# Side-chain swaps in a minibinder against a Capnocytophaga DUF6922 protein

The target is a DUF6922 domain-containing protein from Capnocytophaga, possibly just one domain of it. Its site is largely helical, with aliphatic and aromatic side chains alongside charged ones.

Target sequence: MNNTDLDKEFKAHIHPRVFWDCRFEELDIEKDKIFIIGRVLMRGTDKEIRFIEDNFSLQEIKEAVERSTEVDDICVNYYTKLYLYESRRKQSSRSTFPAGASLQLMPNCK

Starting 76-residue binder: SEEEFKKALKEVVEFLDEVERARNEGRYPYTPREVAEKVKEILERYPQEIQERIFEVLLENGSVFKKMILYYVLNN

Backbone model:
Amino acid sequence: MNNTDLDKEFKAHIHPRVFWDCRFEELDIEKDKIFIIGRVLMRGTDKEIRFIEDNFSLQEIKEAVERSTEVDDICVNYYTKLYLYESRRKQSSRSTFPAGASLQLMPNCK
Amino acid sequence: SEEEFKKALKEVVEFLDEVERARNEGRYPYTPREVAEKVKEILERYPQEIQERIFEVLLENGSVFKKMILYYVLNN
């Protein structure tokens, strides 16, 4: 999918109220990626947050939350831990794991 | 007991739903840290077995916001 198509999807799925302090039509998912990801993760509805999770890799999300001024420590903690879980899963066995959570393990990624 | 679990789960979910409803309306009555602290206060009134069941249910079935909060509570 090219960036023009993703930008159209972003503007179709994210309500402009999330970006009340911006000219929504001027936002560009490629140019403003760090800002958009951080803002939606912190201020979006669950559906809008899941749009971010569906369209960016965990690595991209982790890098965005590490750089964004929009996010708090809880958000950074969550996606950092999800990234570590995904990295461990890829290095171990491909036959065994859906993303799962327990009190001593990673949260459910799905 | 099962009644105790349902009571505890209701308290946690009702609070988190209230917070999420406010966020969906563009209102932010609490920081995420304050939300996590309130959830911890609710859970502390119940036996550890009940707390663990609540974590299991919500980490499996909750919204991303609820999972962020619960994962923070679990690790802090």

Every structure and every effect on binding described here is computed, not measured.

At the start, the binder's fourth helix lies against target Ile49, Ile74, Cys75, Tyr78 and Tyr79, while its first helix reaches target Arg17 and Met42. Each design makes two swaps in the working design, the best binder so far.

## Val32 and Gln68

With valine in place of Pro32 and glutamine in place of Met68, predicted affinity is much lower. The proline, in helix 2, rests on target Asp72, and the methionine, in helix 4, on target Cys75, Tyr78 and Tyr79. No reliable complex emerges, but a polar amide plausibly suits that hydrophobic patch poorly.

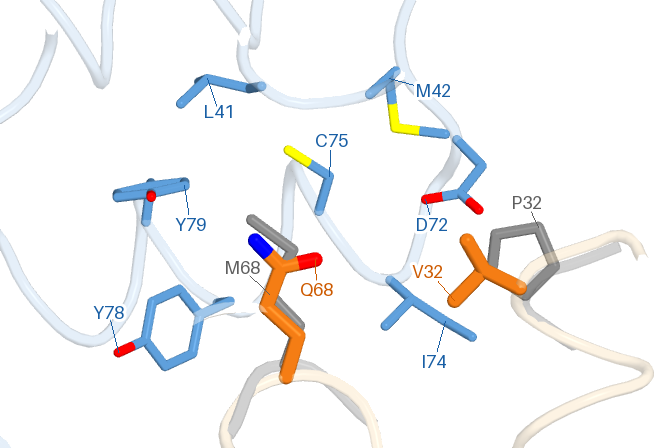
Glutamine in place of Met68 and valine in place of Pro32, old side chains gray and new orange, with target residues including Asp72, Cys75 and Tyr78 in blue. These views use one predicted model apiece and draw its polar contacts as dashes; a bond that most other predictions lack is treated as absent in the text.

## Leu25 and Arg72

Leucine in place of Glu25 and arginine in place of Tyr72 lower predicted affinity. Arg72 keeps contact with target Ile74 and adds a salt bridge to target Asp72. However, position 25 loses its backbone hydrogen bond to target Arg17, and the binder shifts, taking its Lys67 off target Tyr78. These losses may outweigh the new bridge.

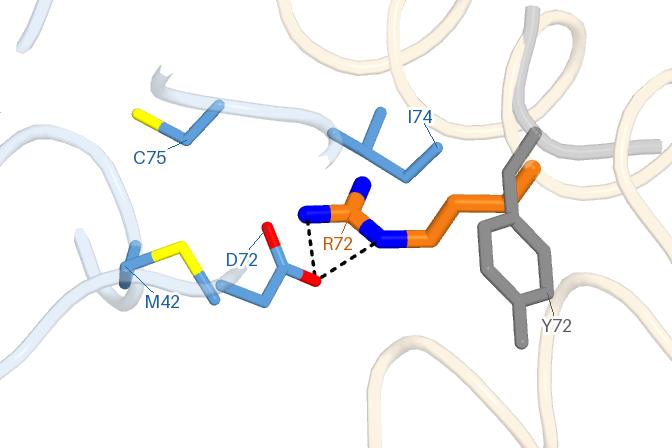
Arginine in place of Tyr72 near target Asp72 and Ile74, with the old binder overlaid on the new pose.

## Met59 and Phe74

Methionine in place of Leu59 and phenylalanine in place of Leu74 leave predicted affinity about the same. In a shifted pose, Met59 meets target Phe97 and Phe74 meets target Leu103. The added hydrophobic contacts bring no net benefit, and the working design stands.

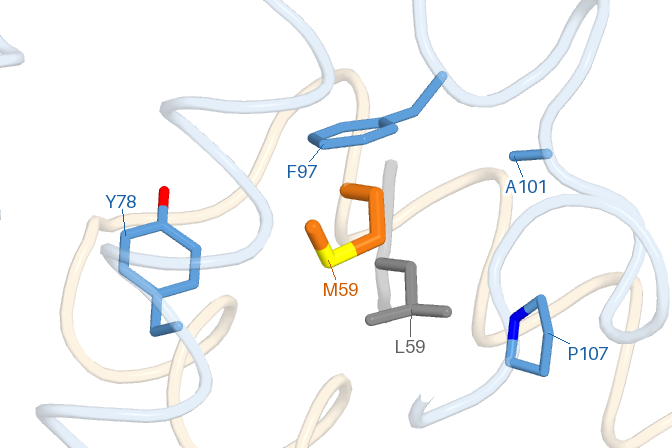
Methionine in place of Leu59, with target Phe97 and Pro107.

## Arg59 and Asn64

Predicted affinity is far lower with arginine in place of Leu59 and asparagine in place of Val64. The valine, in helix 4, nestles against target Ile49, Arg50 and Tyr78, whereas Leu59 only grazes the target. Losing the valine's nonpolar fit is the likelier cause, though the new placement is uncertain.

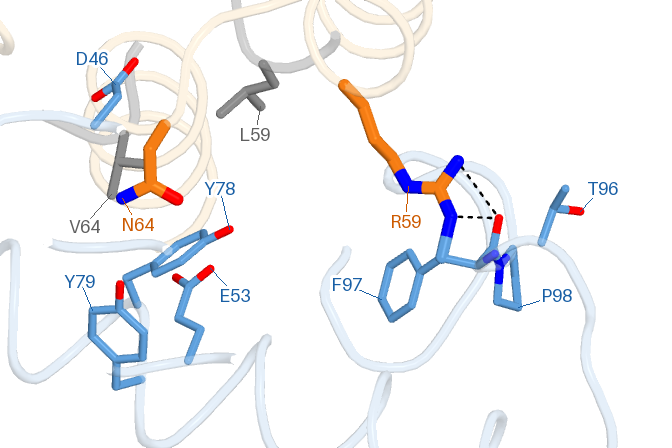
Asparagine in place of Val64 and arginine in place of Leu59, with target Asp46, Tyr78 and Phe97.

## Thr23 and His64

Threonine in place of Arg23 and histidine in place of Val64 give much lower predicted affinity. The model finds no dependable pose. Threonine is probably too short for the arginine's hydrogen bond to the backbone of target Met42, and histidine may be too bulky and polar for the valine's niche.

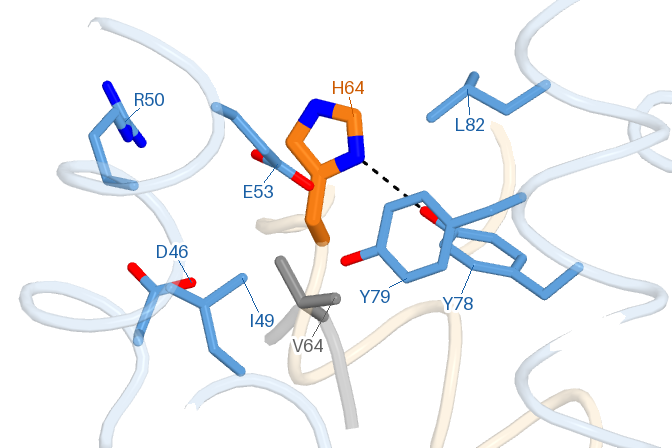
Histidine in place of Val64, with target Ile49, Arg50 and Tyr78.

## Leu52 and Asn63

With leucine in place of Glu52 and asparagine in place of Ser63, predicted affinity is lower. Position 52 has no stable contact either way. Asn63, in the loop before helix 4, still touches target Asp46, but the binder moves and its Val64 loses a backbone hydrogen bond to that aspartate. The loop may need a small residue here.

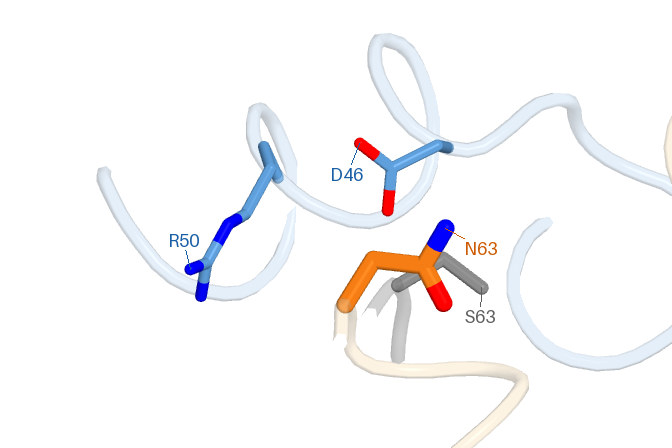
Asparagine in place of Ser63, with target Asp46 and Arg50.

## Lys63 and Arg71

Lysine in place of Ser63 and arginine in place of Tyr71 lower predicted affinity sharply. The serine lies against target Asp46 and the tyrosine against target Lys81. The new contacts cannot be trusted, but positive charges near target Arg50 and Lys81 could be repelled.

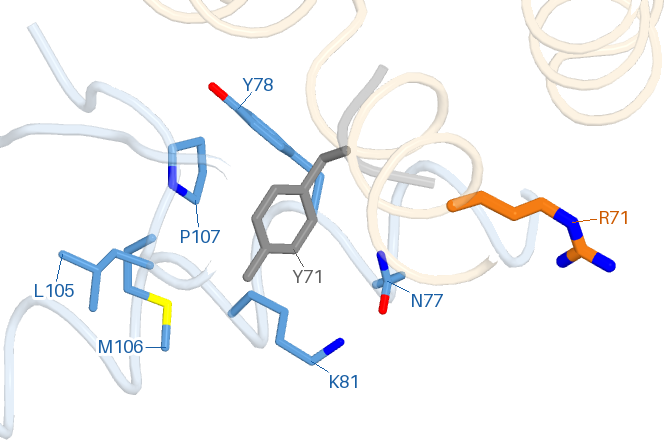
Arginine in place of Tyr71, overlaid on the earlier pose, with target Tyr78 and Lys81.

## Asp60 and Leu69

Aspartate in place of Glu60 and leucine in place of Ile69 yield lower predicted affinity. Before and after, position 60 has no lasting contact and position 69 only brushes target Ile74. The pose shifts, but the contacts do not explain the loss.

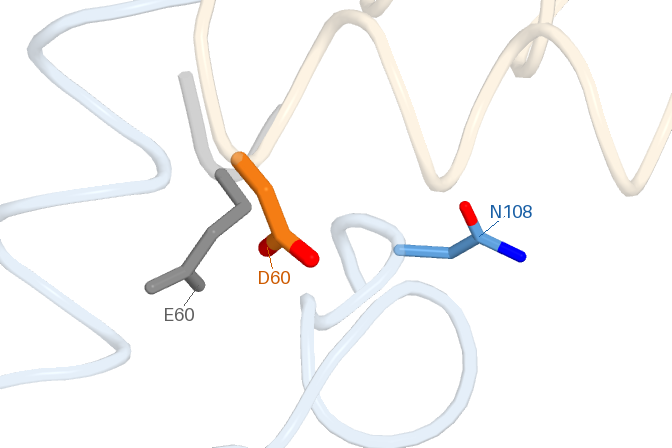
Aspartate in place of Glu60, with target Asn108.

## Ala26 and Trp67

Predicted affinity drops steeply with alanine in place of Gly26 and tryptophan in place of Lys67. The loop glycine skims target Arg17, and the lysine leans on target Tyr78 near the like charge of target Arg50. No convincing pose remains. Alanine may strain the loop, or tryptophan may crowd the interface.

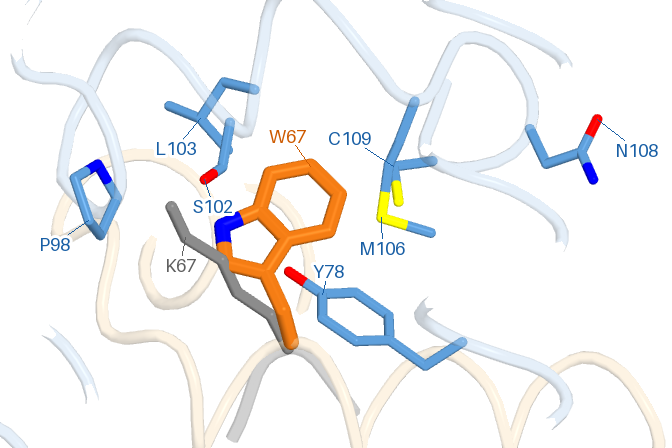
Tryptophan in place of Lys67, with target Tyr78 and Met106.

## Trp28 and Arg68

With tryptophan in place of Tyr28 and arginine in place of Met68, predicted affinity is lower. Trp28 still lies on target Arg43 but lacks the tyrosine's hydrogen bond to its backbone. Arg68 bonds to the backbone of target Leu41 and keeps target Cys75 and Tyr78, but loses Tyr79. Its long stem may partly imitate methionine, at the cost of putting a charge in a hydrophobic patch.

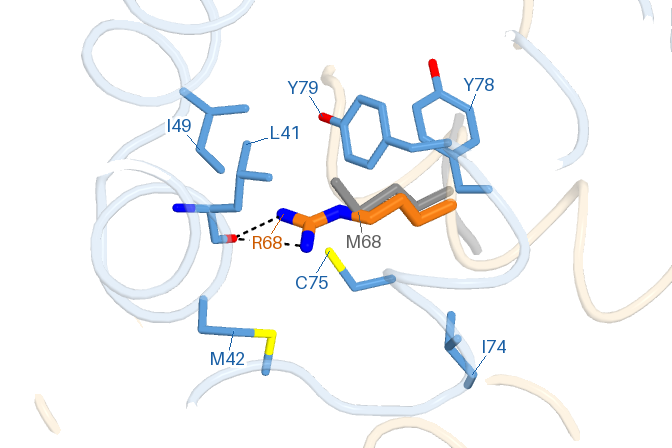
Arginine in place of Met68, with target Leu41, Cys75, Tyr78 and Tyr79.

## Ser60 and Phe63

Serine in place of Glu60 and phenylalanine in place of Ser63 lower predicted affinity. Position 60 stays out of steady contact, and Phe63 touches target Asp46 as the serine does. The binder shifts and its Val64 slips off target Arg50, perhaps displaced by the large ring.

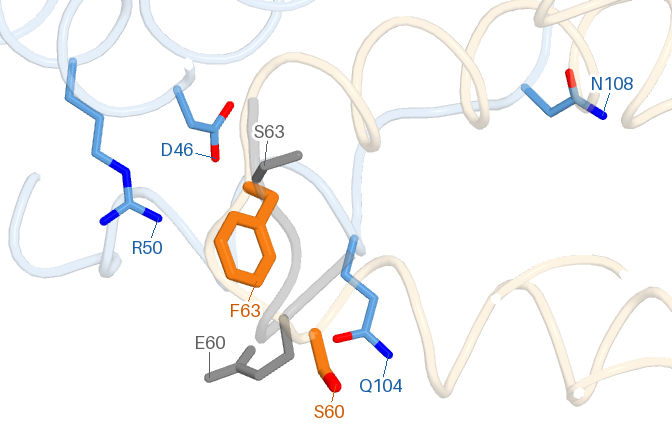
Phenylalanine in place of Ser63 and serine in place of Glu60, with target Asp46 and Arg50.

## Val36 and Asp56

With valine in place of Ala36 and aspartate in place of Glu56, predicted affinity is higher. From helix 2, valine presses on target Ile74, which alanine scarcely reaches. The pose adjusts, and binder Tyr72 gains a hydrogen bond to target Asp73 and contact with target Asn77. Position 56 has no stable partner, so better hydrophobic filling is the likelier cause, though it is not isolated. Both swaps enter the working design.

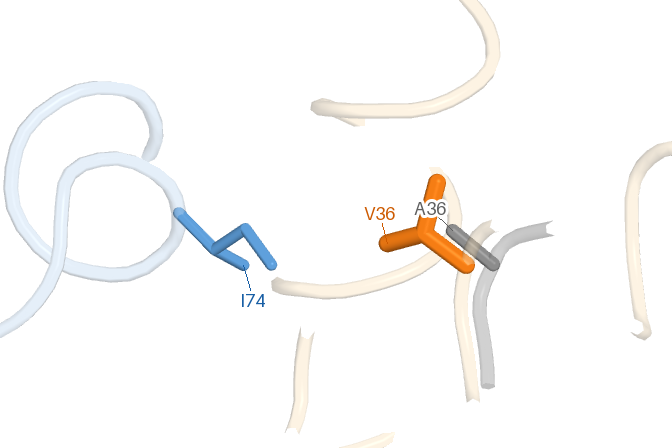
Valine in place of Ala36, with target Ile74.

## Lys33 and Ile59

Lysine in place of Arg33 and isoleucine in place of Leu59 leave predicted affinity essentially unchanged. Target Asp73 loses its salt bridge with binder Arg33 and its hydrogen bond with binder Tyr72. New contact between binder Tyr71 and target Tyr85 may compensate, while Ile59 merely grazes target Glu86 and Arg89. Neither swap is kept.

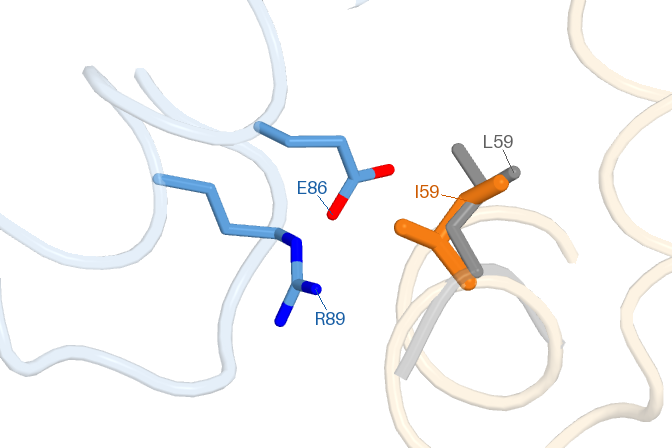
Isoleucine in place of Leu59 near target Glu86 and Arg89, with the old binder overlaid on the new pose.

## Arg67 and Leu68

Arginine in place of Lys67 and leucine in place of Met68 make predicted affinity much lower. Although both swaps are conservative, the binder cannot be placed reliably. Branched leucine may fit target Cys75, Tyr78 and Tyr79 less well than flexible methionine, and arginine would put a bulkier cation near target Arg50.

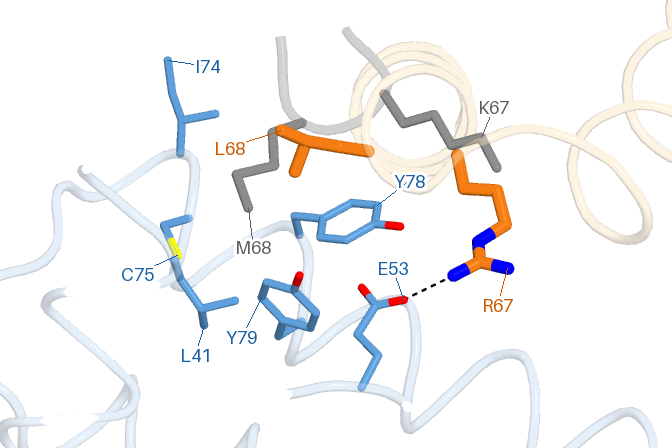
Leucine in place of Met68 and arginine in place of Lys67, with target Cys75, Tyr78 and Tyr79.

## Gln59 and Glu68

Predicted affinity is far lower with glutamine in place of Leu59 and glutamate in place of Met68. The new pose is unresolved. Leu59 has no steady contact to lose, so suspicion falls on burying a carboxylate among the methionine's hydrophobic partners.

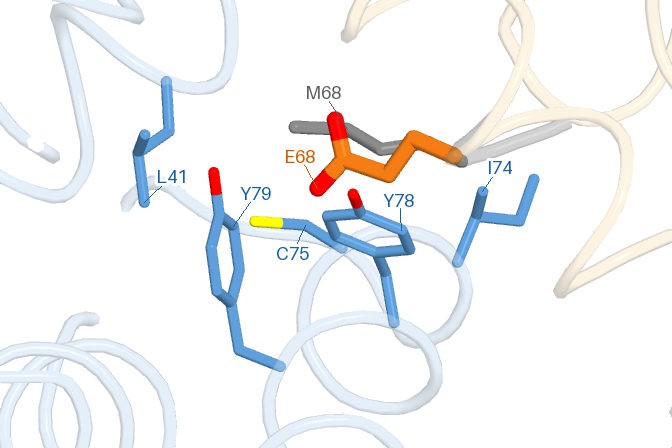
Glutamate in place of Met68, overlaid on the earlier pose, with target Cys75 and Tyr78.

## Phe33 and Val68

Phenylalanine in place of Arg33 and valine in place of Met68 greatly lower predicted affinity. No credible complex is found. Phenylalanine cannot form the salt bridge to target Asp73, and valine probably falls short of the methionine's patch.

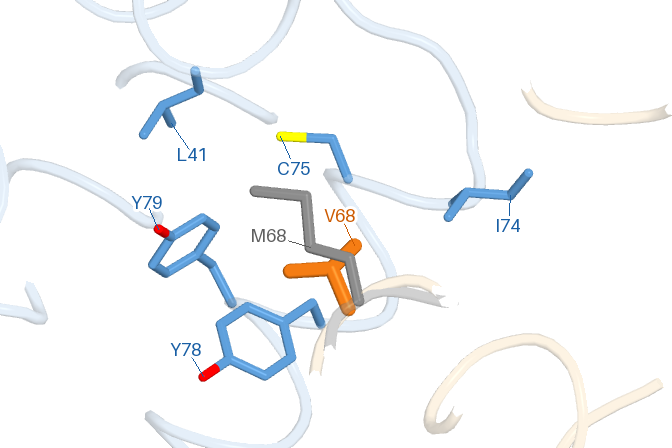
Valine in place of Met68, overlaid on the earlier pose, with target Cys75 and Tyr79.

## Lys24 and Tyr68

With lysine in place of Asn24 and tyrosine in place of Met68, predicted affinity is much lower. The asparagine touches target Thr45 and makes a backbone hydrogen bond to target Arg17. The new arrangement is uncertain, but lysine could repel that arginine, and a rigid ring may not fit where methionine does.

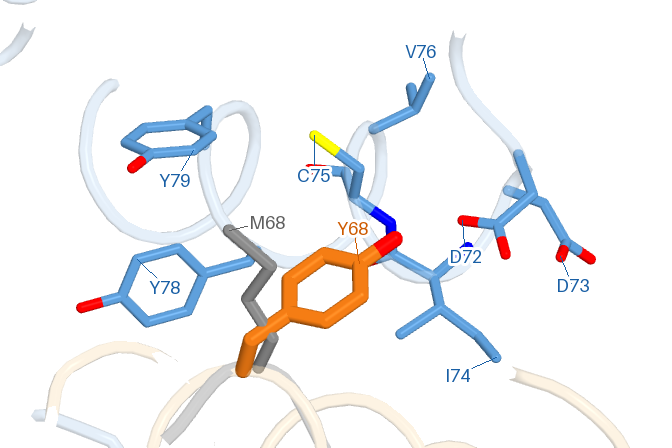
Tyrosine in place of Met68, overlaid on the earlier pose, with target Cys75 and Tyr78.

## Phe71 and Phe74

Phenylalanine in place of both Tyr71 and Leu74 gives higher predicted affinity. Phe71 retains target Tyr78 and Lys81, and adds target Leu82, Met106 and a backbone hydrogen bond to Asn77. Phe74 reaches target Leu103, where leucine has no stable contact. Since Phe74 brings no gain alongside Met59, shedding the hydroxyl at position 71 may matter more. Both swaps are carried forward.

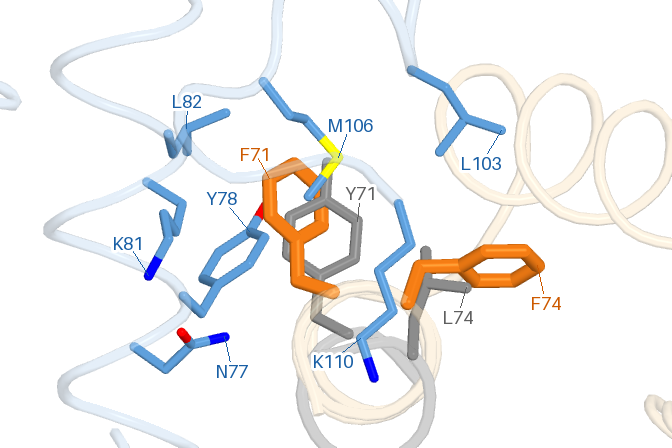
Phenylalanine in place of Tyr71 and Leu74, with target Lys81, Leu82, Leu103 and Met106.

## His23 and Met71

Predicted affinity is higher with histidine in place of Arg23 and methionine in place of Phe71. His23 gives up the hydrogen bond to target Met42. Met71 holds target Tyr78 and Lys81, trading the ring's other contacts for target Leu105. Binder Glu20 also no longer sits near target Asp46, so less repulsion or a more flexible fit could explain the gain. Both swaps are kept.

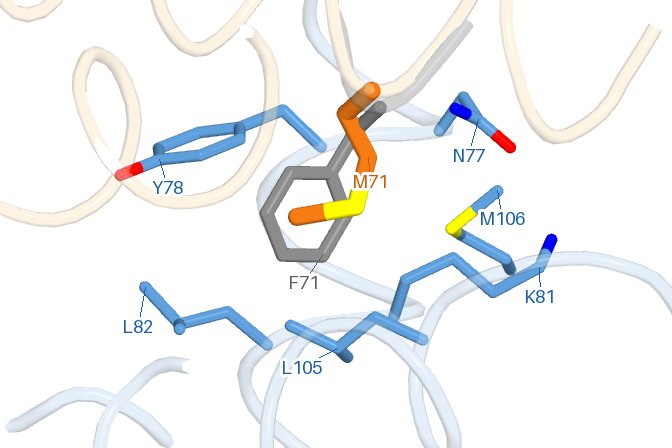
Methionine in place of Phe71, with target Tyr78, Lys81 and Leu105.

## His23, Val36, Asp56, Met71 and Phe74 together

The best design combines these five swaps, and its predicted affinity is much higher than at the start.

Final sequence: SEEEFKKALKEVVEFLDEVERAHNEGRYPYTPREVVEKVKEILERYPQEIQERIFDVLLENGSVFKKMILMYVFNN

In its confidently modelled interface, helix 3 also takes part: binder Glu52 and Phe55 touch target Met106, and binder Asp56 hydrogen-bonds to target Ser102. Binder Phe74 now rests on target Met106.

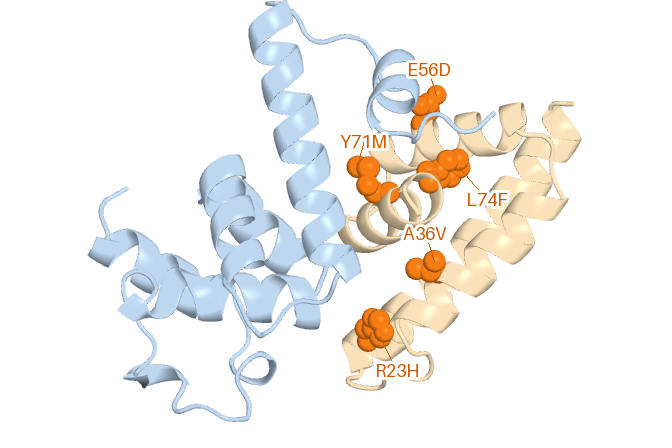
The final complex, with the target pale blue, the binder pale orange and the side chains that differ from the start as orange spheres.

## What this target wants from a binder

The predictions favor an interface carried by a hydrophobic face of the binder's helix 4. This means a compact valine at 64 against target Ile49, a flexible methionine at 68 against target Cys75, Tyr78 and Tyr79, and a nonpolar residue at 71 beside target Tyr78 and Lys81. Binder Val36 and Tyr72 cover target Ile74, binder Phe74 extends the packing, and a small serine at 63 suits the loop by target Asp46.

Because the swaps come in pairs, single-position lessons remain inferences. The predictions argue against replacing binder Met68, even with leucine, and against polar residues at 64, larger ones at 63 or 67, and arginine at 71 or 72.